# Fitting an antibody to a mixed polar and greasy site on prophage pi2 protein 40

This site on prophage pi2 protein 40 poses an awkward chemical problem: basic and acidic side chains lie among small hydrophobic patches, spread over strands, helices and loops. An antibody Fv has to cover the greasy parts while finding partners for any polar groups it buries.

Target sequence: MLKKVINVGGKEVAFRSSATVPRLYRAKFKRDIFKDLAKLESSYKGSKEEGEEFAIDDLEIFENVAYIMAYHADNTIPDNIDDWLDQFEMFSIYEVLPEILALWGTNLITDIDSKKNLKKVAGR

Starting Fv: VH: QVQLQQSGGGLVQPGGSMKIFCAASGFTFSKSYLDWVRQSPEKGLEWVAEIDFGADGSETYYAESVKGRFTITRDDSKSRMSLQMNSLRAEDTGIYYCSGGPPQMGYWGQGTTVTVSS VL: DIQLTQTPLSLPVSLGDQASISCRSSQSILNKYSSLFIHWYLQKPGQSPKLLIYKASERFSGVPDRFSGSGSGTDFTLKISSVEAEDLGVYFCSQDLEKATFGGGTKLEIK

Predicted complex (target, then binder):
Amino acid sequence: MLKKVINVGGKEVAFRSSATVPRLYRAKFKRDIFKDLAKLESSYKGSKEEGEEFAIDDLEIFENVAYIMAYHADNTIPDNIDDWLDQFEMFSIYEVLPEILALWGTNLITDIDSKKNLKKVAGR
Amino acid sequence: QVQLQQSGGGLVQPGGSMKIFCAASGFTFSKSYLDWVRQSPEKGLEWVAEIDFGADGSETYYAESVKGRFTITRDDSKSRMSLQMNSLRAEDTGIYYCSGGPPQMGYWGQGTTVTVSS
Amino acid sequence: DIQLTQTPLSLPVSLGDQASISCRSSQSILNKYSSLFIHWYLQKPGQSPKLLIYKASERFSGVPDRFSGSGSGTDFTLKISSVEAEDLGVYFCSQDLEKATFGGGTKLEIK
């Protein structure tokens, strides 16, 4: 049970990670959240270090993860992900990608940038 | 119109068991956290249990005072939740409220009295 | 667990008075943004608690605008601008940052 508030473009947004989130993600998007997060983190590093552009699919992965976590923390947000995203100034939600990745934890995502062994993630 | 209708309760001896129920309408049950909160003169309002939503194997959370003795469950097809209470003690006596929403713990049932006494 | 301390325990008022109720949380795990997890309830005699204010300042559906909430960090306040007879009862604050906890209550009663 991990709740945190992140400032998104001047708005305070609550996020929650729980063991149920991966199942909801799979049910809603028919995808594995951990594989998607690993892909997203790899794309983020490529963008920062080598000037590569984010693919549209990578942005959608982030949007889906962020929305599910926000809904788990606050079920009063819009039921439609597009309506929820429209509450933020253009691109401001993507500025908090590192903080969202960090909420998934120290064991899988946060440590990728810290010289921890990346074989669990990078072997894809 | 949101409604949480509770049932069950009553007198039970120490060491006994009881199951109480809550039926909900007027909100999307399958997208709501569900909680039990109890009230007694000695401790006031005391959160008891919470169950997450959205899948088989929803995560559950318990107050330390009831962990291992109480089990919260939900049945989304019937918009109903329950609390199984085992190994009951005198200090479990109180009025039990179910709650849900949006927001979480936004709407509360009418209360069900559980009395644990010999 | 996060403890919530309410003051006063009893608040005698005359109808039409302004009322102010305080809720203070232990500082060990709350931060600047904890206001999103502070909520207020009213329990009228013989009734279950009813949500008044959530996220420290948001009025729940049907709650009159004479109720307002504010605060941040560890200190939160519920204000009633002009007390009416239907406002009498016990007020509770709560937090749900982690496992939910409730304040001990503040009884609003007629002088």
């Amino acid at each position: 049970m991990l709740k945190k508030v992140i400032n998104v473009g001047g708005k305070e947004v609550a996020f929650r990670s729980s063991a149920t989130v991966p199942r909801l993600y799979r049910a809603k998007f028919k995808r594995d959240i951990f594989k998607d997060l690993a892909k997203l983190e790899s794309s983020y590093k490529g963008s920062k270090e080598e000037g590569e552009e984010f693919a549209i699919d990578d942005l959608e992965i982030f949007e889906n993860v962020a929305y599910i976590m926000a809904y788990h923390a606050d079920n009063t947000i819009p039921d439609n992900i597009d309506d929820w995203l429209d509450q933020f100034e253009m691109f401001s939600i993507y500025e908090v990608l590192p903080e969202i990745l960090a909420l998934w934890g120290t064991n899988l995502i946060t440590d990728i940038d810290s010289k921890k062994n990346l074989k669990k993630v990078a072997g894809r | 119109q949101v409604q949480l209708q509770q049932s069950g309760g009553g007198l039970v001896q120490p060491g006994g068991s009881m199951k109480i129920f809550c039926a909900a309408s007027g909100f999307t049950f399958s997208k709501s956290y569900l909680d039990w909160v109890r009230q007694s003169p000695e401790k006031g309002l005391e959160w008891v249990a919470e169950i997450d939503f959205g899948a088989d194997g929803s995560e559950t959370y318990y107050a330390e005072s009831v962990k291992g003795r109480f089990t919260i469950t939900r049945d989304d097809s019937k918009s109903r939740m329950s609390l199984q209470m085992n190994s009951l003690r005198a200090e479990d006596t109180g009025i039990y409220y179910c709650s849900g929403g949006p927001p979480q713990m936004g709407y509360w049932g009418q209360g069900t009295t559980v009395t644990v006494s010999s | 667990d996060i403890q919530l301390t309410q003051t006063p325990l009893s608040l005698p008022v005359s109808l039409g008075d302004q009322a102010s109720i305080s809720c203070r949380s232990s500082q060990s795990i709350l931060n600047k943004y904890s206001s999103l997890f502070i909520h207020w309830y009213l329990q009228k005699p013989g009734q279950s608690p009813k949500l008044l204010i959530y996220k420290a300042s948001e009025r729940f559906s049907g709650v009159p605008d004479r109720f307002s909430g504010s605060g941040s960090g560890t200190d939160f306040t519920l204000k009633i601008s002009s007390v009416e007879a239907e406002d009498l009862g016990v007020y509770f604050c709560s937090q749900d940052l982690e496992k939910a906890t409730f304040g001990g209550g503040t009884k609003l009663e007629i002088k």

All structures here are computed rather than measured, and every effect comes from a prediction model's score for the interface. H: and L: mark the antibody's heavy and light chains, each numbered sequentially, and unprefixed residues belong to the target. Each mutant is built on and compared with the reference, the best design so far.

## 1. L:K55F

L:K55, in CDR-L2, forms a salt bridge with D74 and a hydrogen bond to T76. With phenylalanine there, predicted binding is much weaker. The model cannot place the mutant reliably, but a phenyl ring can make neither interaction, so their loss is the likely cause.

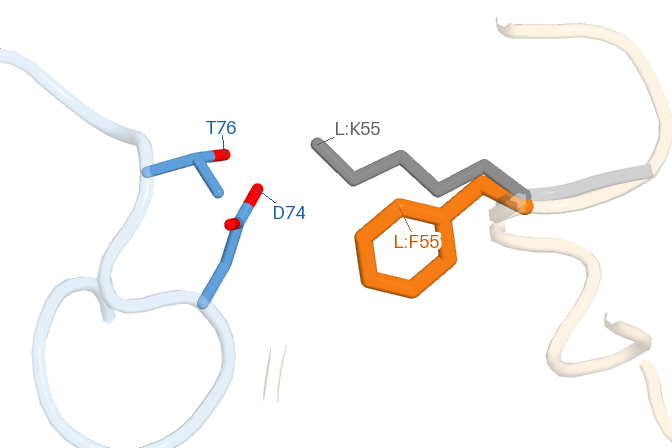
L:K55F beside D74 and T76, with the mutant overlaid on the reference pose, the old side chain gray, the new one orange and target residues blue. The close-ups each come from a single predicted structure, whose polar contacts are dashed; the text counts only contacts that most of the models share.

## 2. H:S32W + H:A55H + L:K55M

H:S32 grazes N75, H:A55 rests against R23, and L:K55 holds D74 and T76. This mutant is far inferior by the score, and its pose is uncertain. Methionine has roughly lysine's shape without the charge, which fits a need for that salt bridge, though the bulkier heavy-chain residues could also contribute.

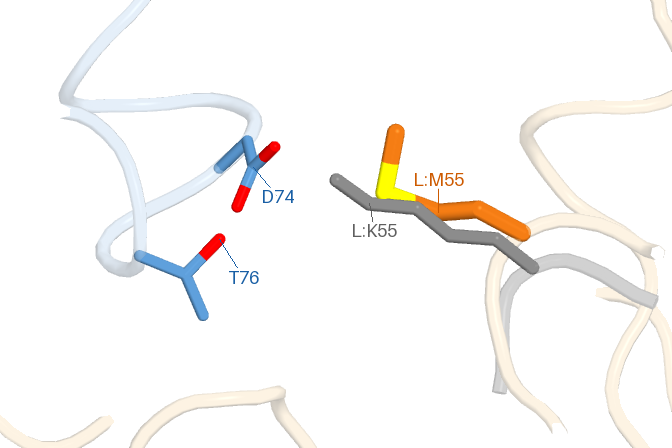
L:K55M with D74 and T76.

## 3. L:Y33H + L:L36H + L:F37Q

In CDR-L1, L:Y33 and L:L36 lie against V5 and E12, while L:F37 covers K3, V5 and A14. Predicted affinity is lower, and no dependable pose emerges. Making the whole cluster more polar probably suits the nonpolar V5 and A14 poorly.

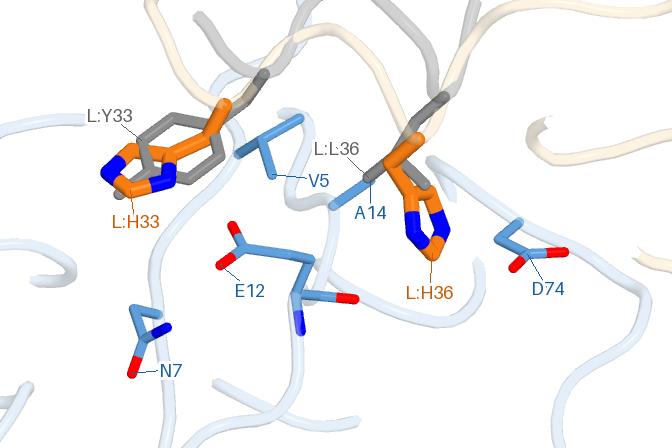
L:L36H and L:Y33H near V5, N7, E12, A14 and D74.

## 4. H:G54D + H:S58K + L:L36I

H:G54 and H:S58 only brush L24 and T20, respectively, and L:L36 touches V5 and E12. Predicted binding is essentially unchanged, so the reference stays. H:D54 meets T20, H:K58 finds no lasting partner, and H:F53 loses L24. L:I36 sits on V5 and A14, suggesting that another aliphatic residue can serve here.

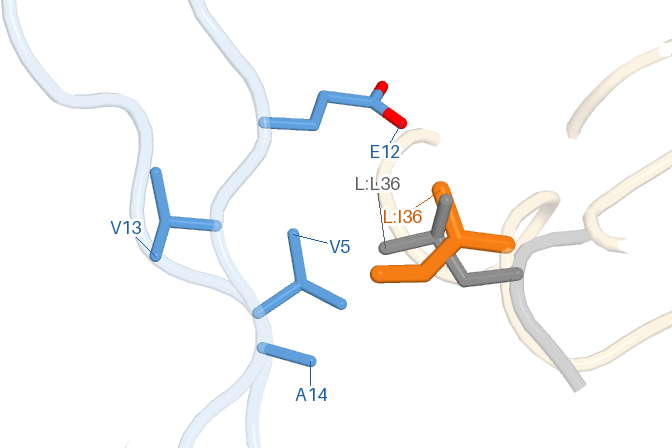
L:L36I with V5, E12, V13 and A14.

## 5. H:F53Y + L:Y33F + L:F37L

H:F53, in CDR-H2, nestles among the helical residues L24, Y71 and H72, while L:Y33 and L:F37 share V5. The mutant is inferior by the score. Each substitution looks conservative, and without a trustworthy pose there are no contacts to show which matters.

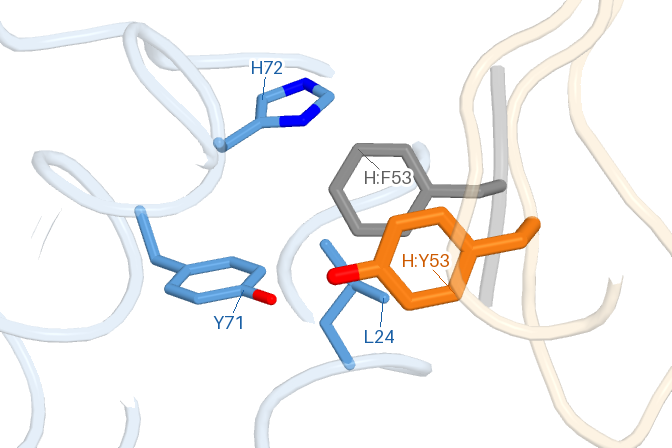
H:F53Y with L24, Y71 and H72.

## 6. H:F53W

Here only the ring touching L24, Y71 and H72 changes. Predicted affinity comes out lower. Tryptophan keeps L24 and Y71 but not H72, so the larger indole adds no partners and may fit this patch less well than a phenyl ring.

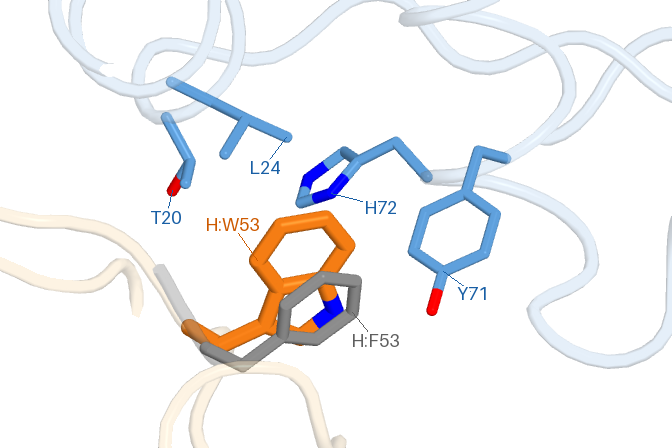
H:F53W among T20, L24, Y71 and H72.

## 7. H:P102I + H:Q104R + L:N31E

In CDR-H3, H:P102 lies against N75 and T76, and H:Q104 skims K3, R16 and N75. L:N31 has no regular partner. Predicted binding is stronger, and this mutant becomes the reference.

H:I102 keeps proline's contacts, L:E31 stays free, and H:R104 sits near the like-charged K3, hardly an obvious benefit. Nearby, H:K31 gains a backbone hydrogen bond to N75, H:Y33 shifts its packing from R16 and H72 to N75, and H:D52 meets H72. A better seat around N75 may explain the gain, but no single substitution can be credited.

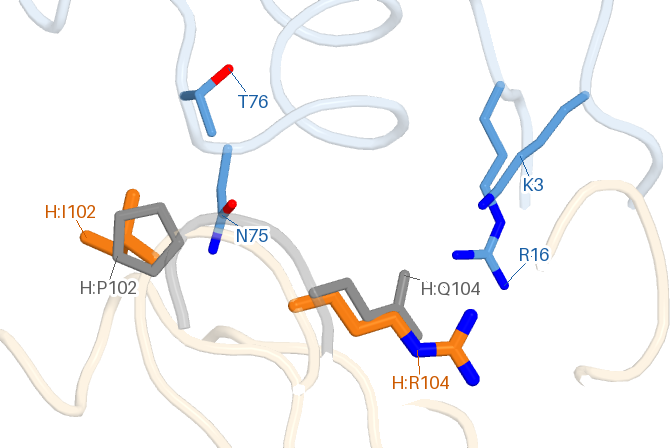
H:P102I and H:Q104R with K3, R16, N75 and T76.

## 8. H:A55L + H:P103F + L:L97G

H:A55 touches R23, H:P103 touches T76, and L:L97 just reaches K3. By the score, the result is far inferior, and the model settles on no clear pose. Larger side chains may crowd R23 and T76, while glycine leaves nothing to cover K3.

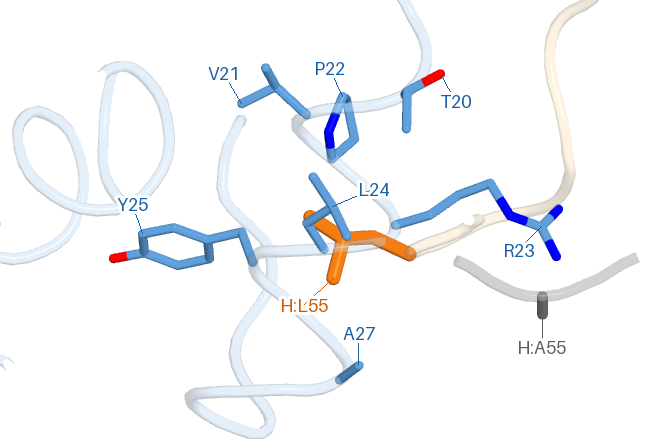
H:A55L overlaid on the reference pose, beside the target stretch from T20 to Y25 and A27.

## 9. H:K31W + L:F37E + L:K55N

H:K31 leans on Y71, bonds to N75 through the backbone and pairs with D79. L:F37 covers K3, V5 and A14, and L:K55 binds D74 and T76. Predicted affinity is much lower, with no credible pose. Removing the lysines that face target aspartates and putting a carboxylate on a greasy patch are both plausible causes.

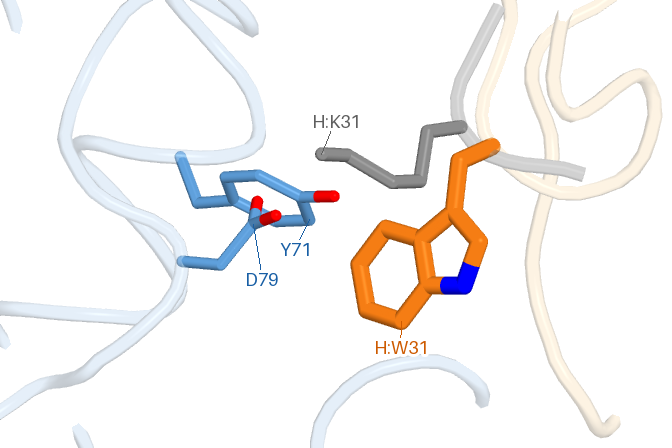
H:K31W overlaid on the reference pose, with Y71 and D79.

## 10. H:Y33K

H:Y33, in CDR-H1, hydrogen-bonds to the H72 backbone and lies against N75. Lysine makes predicted binding weaker. The bond to H72 survives and H:Y61 gains one to R16, but the N75 contact goes and the new positive charge sits near K3 and R16. Repulsion and the missing ring probably both cost something.

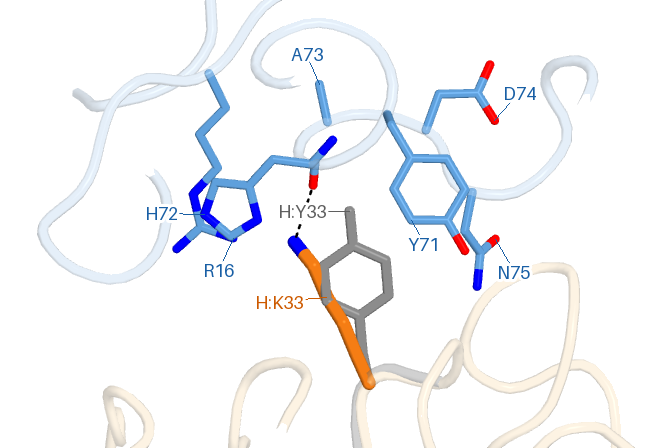
H:Y33K with R16 and the stretch from Y71 to N75.

## 11. H:F53T + H:E59H + L:L36R

H:F53 now contacts L24, Y71 and N75. H:E59 touches A19 and makes a backbone hydrogen bond to T20, and L:L36 rests on V5 and E12. The mutant is inferior by the score.

H:T53 hardly reaches the helices, H:H59 touches A19 and T20 without that bond, and H:K31 loses its bond to N75. L:R36 leaves V5 but bonds to the E12 backbone and pairs with D74. New polar contacts, including ones from H:Y33 and H:Y61, apparently do not repay these losses.

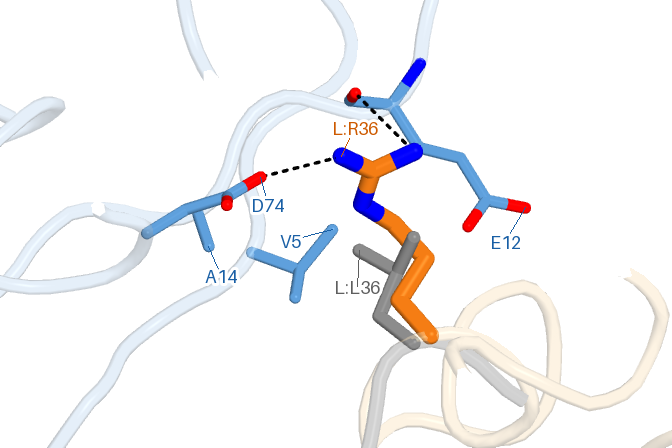
L:L36R with V5, E12, A14 and D74.

## 12. H:A55G + L:S34P + L:L97F

H:A55 sits against R23, L:S34 has no consistent contact, and L:L97 grazes K3. Predicted affinity is higher, so all three substitutions carry forward.

L:F97 now lies against K3, while H:G55 and L:P34 make no persistent contact. H:Y33 gains a hydrogen bond to the D74 backbone, and L:D96 loses its salt bridge to K3. The ring may cover lysine's aliphatic stem, or glycine and proline may reshape their loops; these effects cannot be separated.

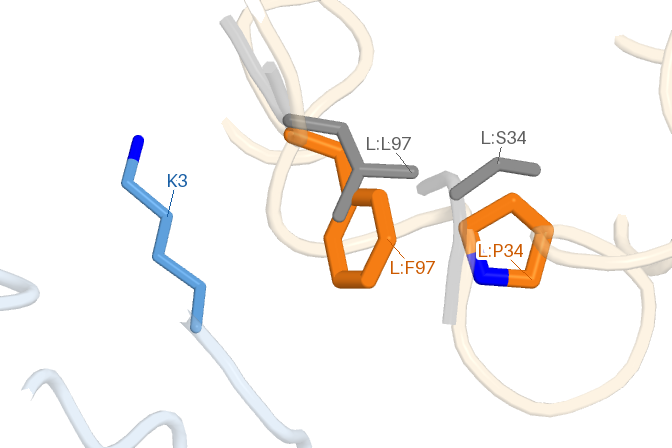
L:L97F and L:S34P, with K3.

## 13. L:Y33F + L:L36G + L:F37L

L:Y33 touches V5 and E12, L:L36 covers those and A14, and L:F37 lies on K3 and A14. Predicted binding turns out weaker. L:F33 is disengaged, L:L37 and L:P34 meet V5, and L:G36 and L:S35 hydrogen-bond to E12. A14 is left uncovered and L:F97 loses K3, so lost packing again seems to outweigh added hydrogen bonds.

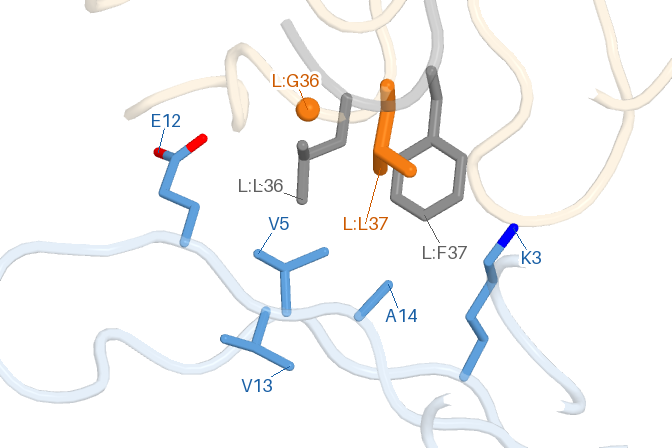
L:L36G and L:F37L with K3, V5, E12, V13 and A14.

## 14. H:D52W + L:L36F + L:F97D

H:D52 pairs with R16 and touches H72, L:L36 covers V5, E12 and A14, and L:F97 rests on K3. This combination is far inferior by the score.

H:W52 spreads over R16, S18, T20 and H72, but both its own position and H:E50 lose their salt bridges to R16. L:F36 touches V5, A14 and D74, and L:D97 makes only a backbone hydrogen bond to K3. H:Y33 also loses D74, and H:Y61 loses M1. Covering R16 while removing its countercharges is a likely cause.

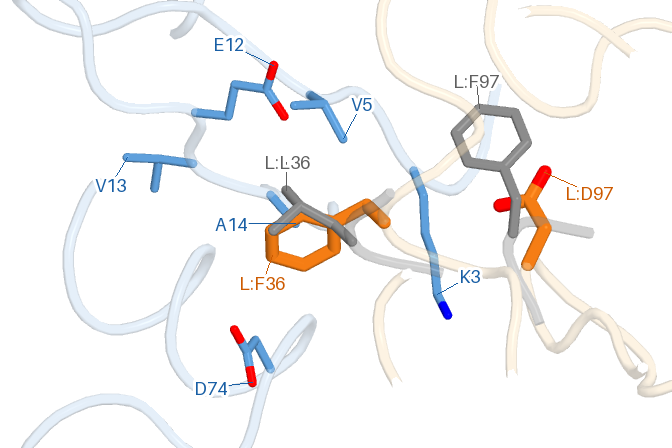
L:L36F and L:F97D with K3, V5, E12, V13, A14 and D74.

## 15. H:I102W + L:Y33H + L:Y54Q

H:I102 lies against N75 and T76, L:Y33 against V5 and E12, and the framework residue L:Y54 brushes T76. Predicted affinity is far lower, and the placement is unreliable. Tryptophan may be too large where proline and isoleucine both fit, though its effect is not isolated.

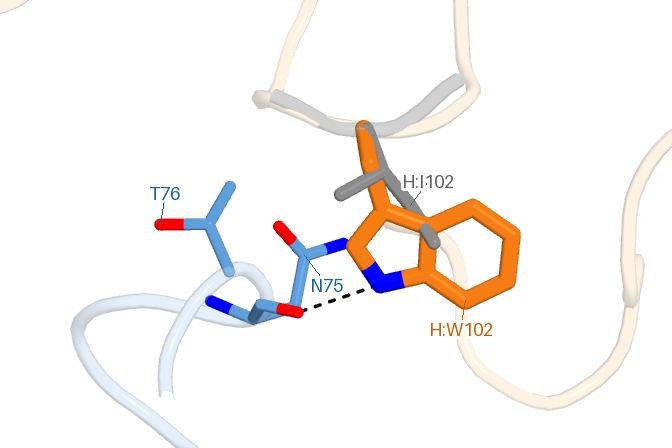
H:I102W with N75 and T76.

## 16. L:Y33L

This time the tyrosine on V5 and E12 is replaced alone. The mutant is superior by the score and becomes the reference. L:L33 itself makes no stable contact, but L:P34 now meets V5 and H:E59 rests against T20. Leucine may let the loop settle differently. L:P34 also reaches V5 in mutant 13, however, so that contact is not a full explanation.

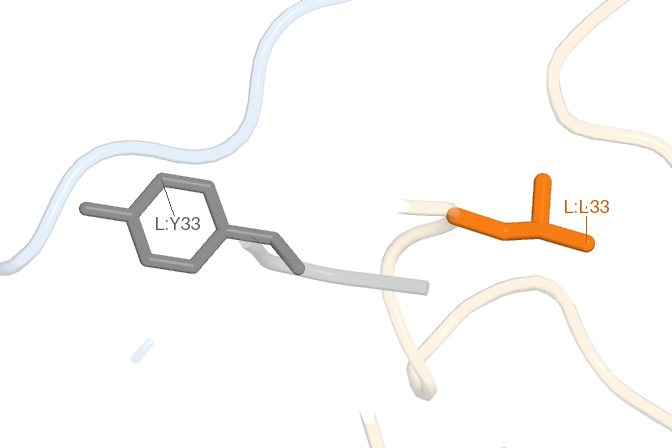
L:Y33L with the previous binder overlaid on the new pose and no target residue close enough to draw.

## 17. H:E50Y + H:D52E + H:G57E

H:E50 and H:D52 both pair with R16, H:D52 also touches H72, and H:G57 skims R23. Predicted binding is about the same, and the reference is kept.

H:Y50 hydrogen-bonds to R16, H:E52 preserves a salt bridge and the H72 contact, and H:E57 remains marginal. H:F53 gains contacts with H72, and the backbone bond to R23 passes from H:D56 to H:G54. R16 seems adequately served by a carboxylate plus a neutral hydrogen-bonding partner.

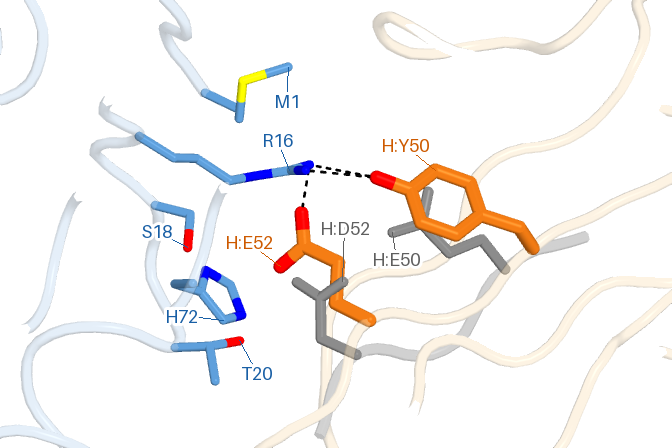
H:D52E and H:E50Y with M1, R16, S18, T20 and H72.

## The resulting design and what the target wants

Mutant 16 is the best overall, carrying H:A55G + H:P102I + H:Q104R + L:N31E + L:Y33L + L:S34P + L:L97F. Its predicted binding is much stronger than that of the starting Fv, although the modelled interface is only moderately confident.

Final Fv: VH: QVQLQQSGGGLVQPGGSMKIFCAASGFTFSKSYLDWVRQSPEKGLEWVAEIDFGGDGSETYYAESVKGRFTITRDDSKSRMSLQMNSLRAEDTGIYYCSGGIPRMGYWGQGTTVTVSS VL: DIQLTQTPLSLPVSLGDQASISCRSSQSILEKLPSLFIHWYLQKPGQSPKLLIYKASERFSGVPDRFSGSGSGTDFTLKISSVEAEDLGVYFCSQDFEKATFGGGTKLEIK

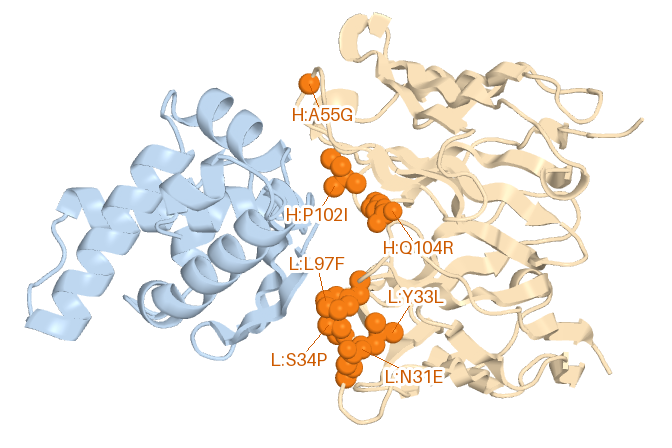
The final complex, with the target pale blue, the binder pale orange and side chains that differ from the start shown as orange spheres.

The predictions favor matched charges at the polar anchors. Keep lysine at L:55 for D74 and T76, and give R16 a carboxylate partner, as H:E50 and H:D52 do. H:K31 facing D79 looks useful too, though it is never changed alone. At H:33 they favor tyrosine, which lies against N75 and bonds to the backbone from H72 to D74.

For packing, they favor phenylalanine at H:53 against L24 and Y71, and compact nonpolar residues at H:102 and H:103 against N75 and T76. The strand face around K3, V5 and A14 suits an aliphatic L:36 with phenylalanines at L:37 and L:97, although that evidence comes from combined substitutions. L:33 needs no direct contact, and leucine is preferred to tyrosine there.

Avoid removing the charge at L:55, adding a positive one at H:33, or enlarging H:53. The combined mutants also caution against bulk at H:52, H:55 and H:102, and against trading hydrophobic cover on the strands for extra polar contacts.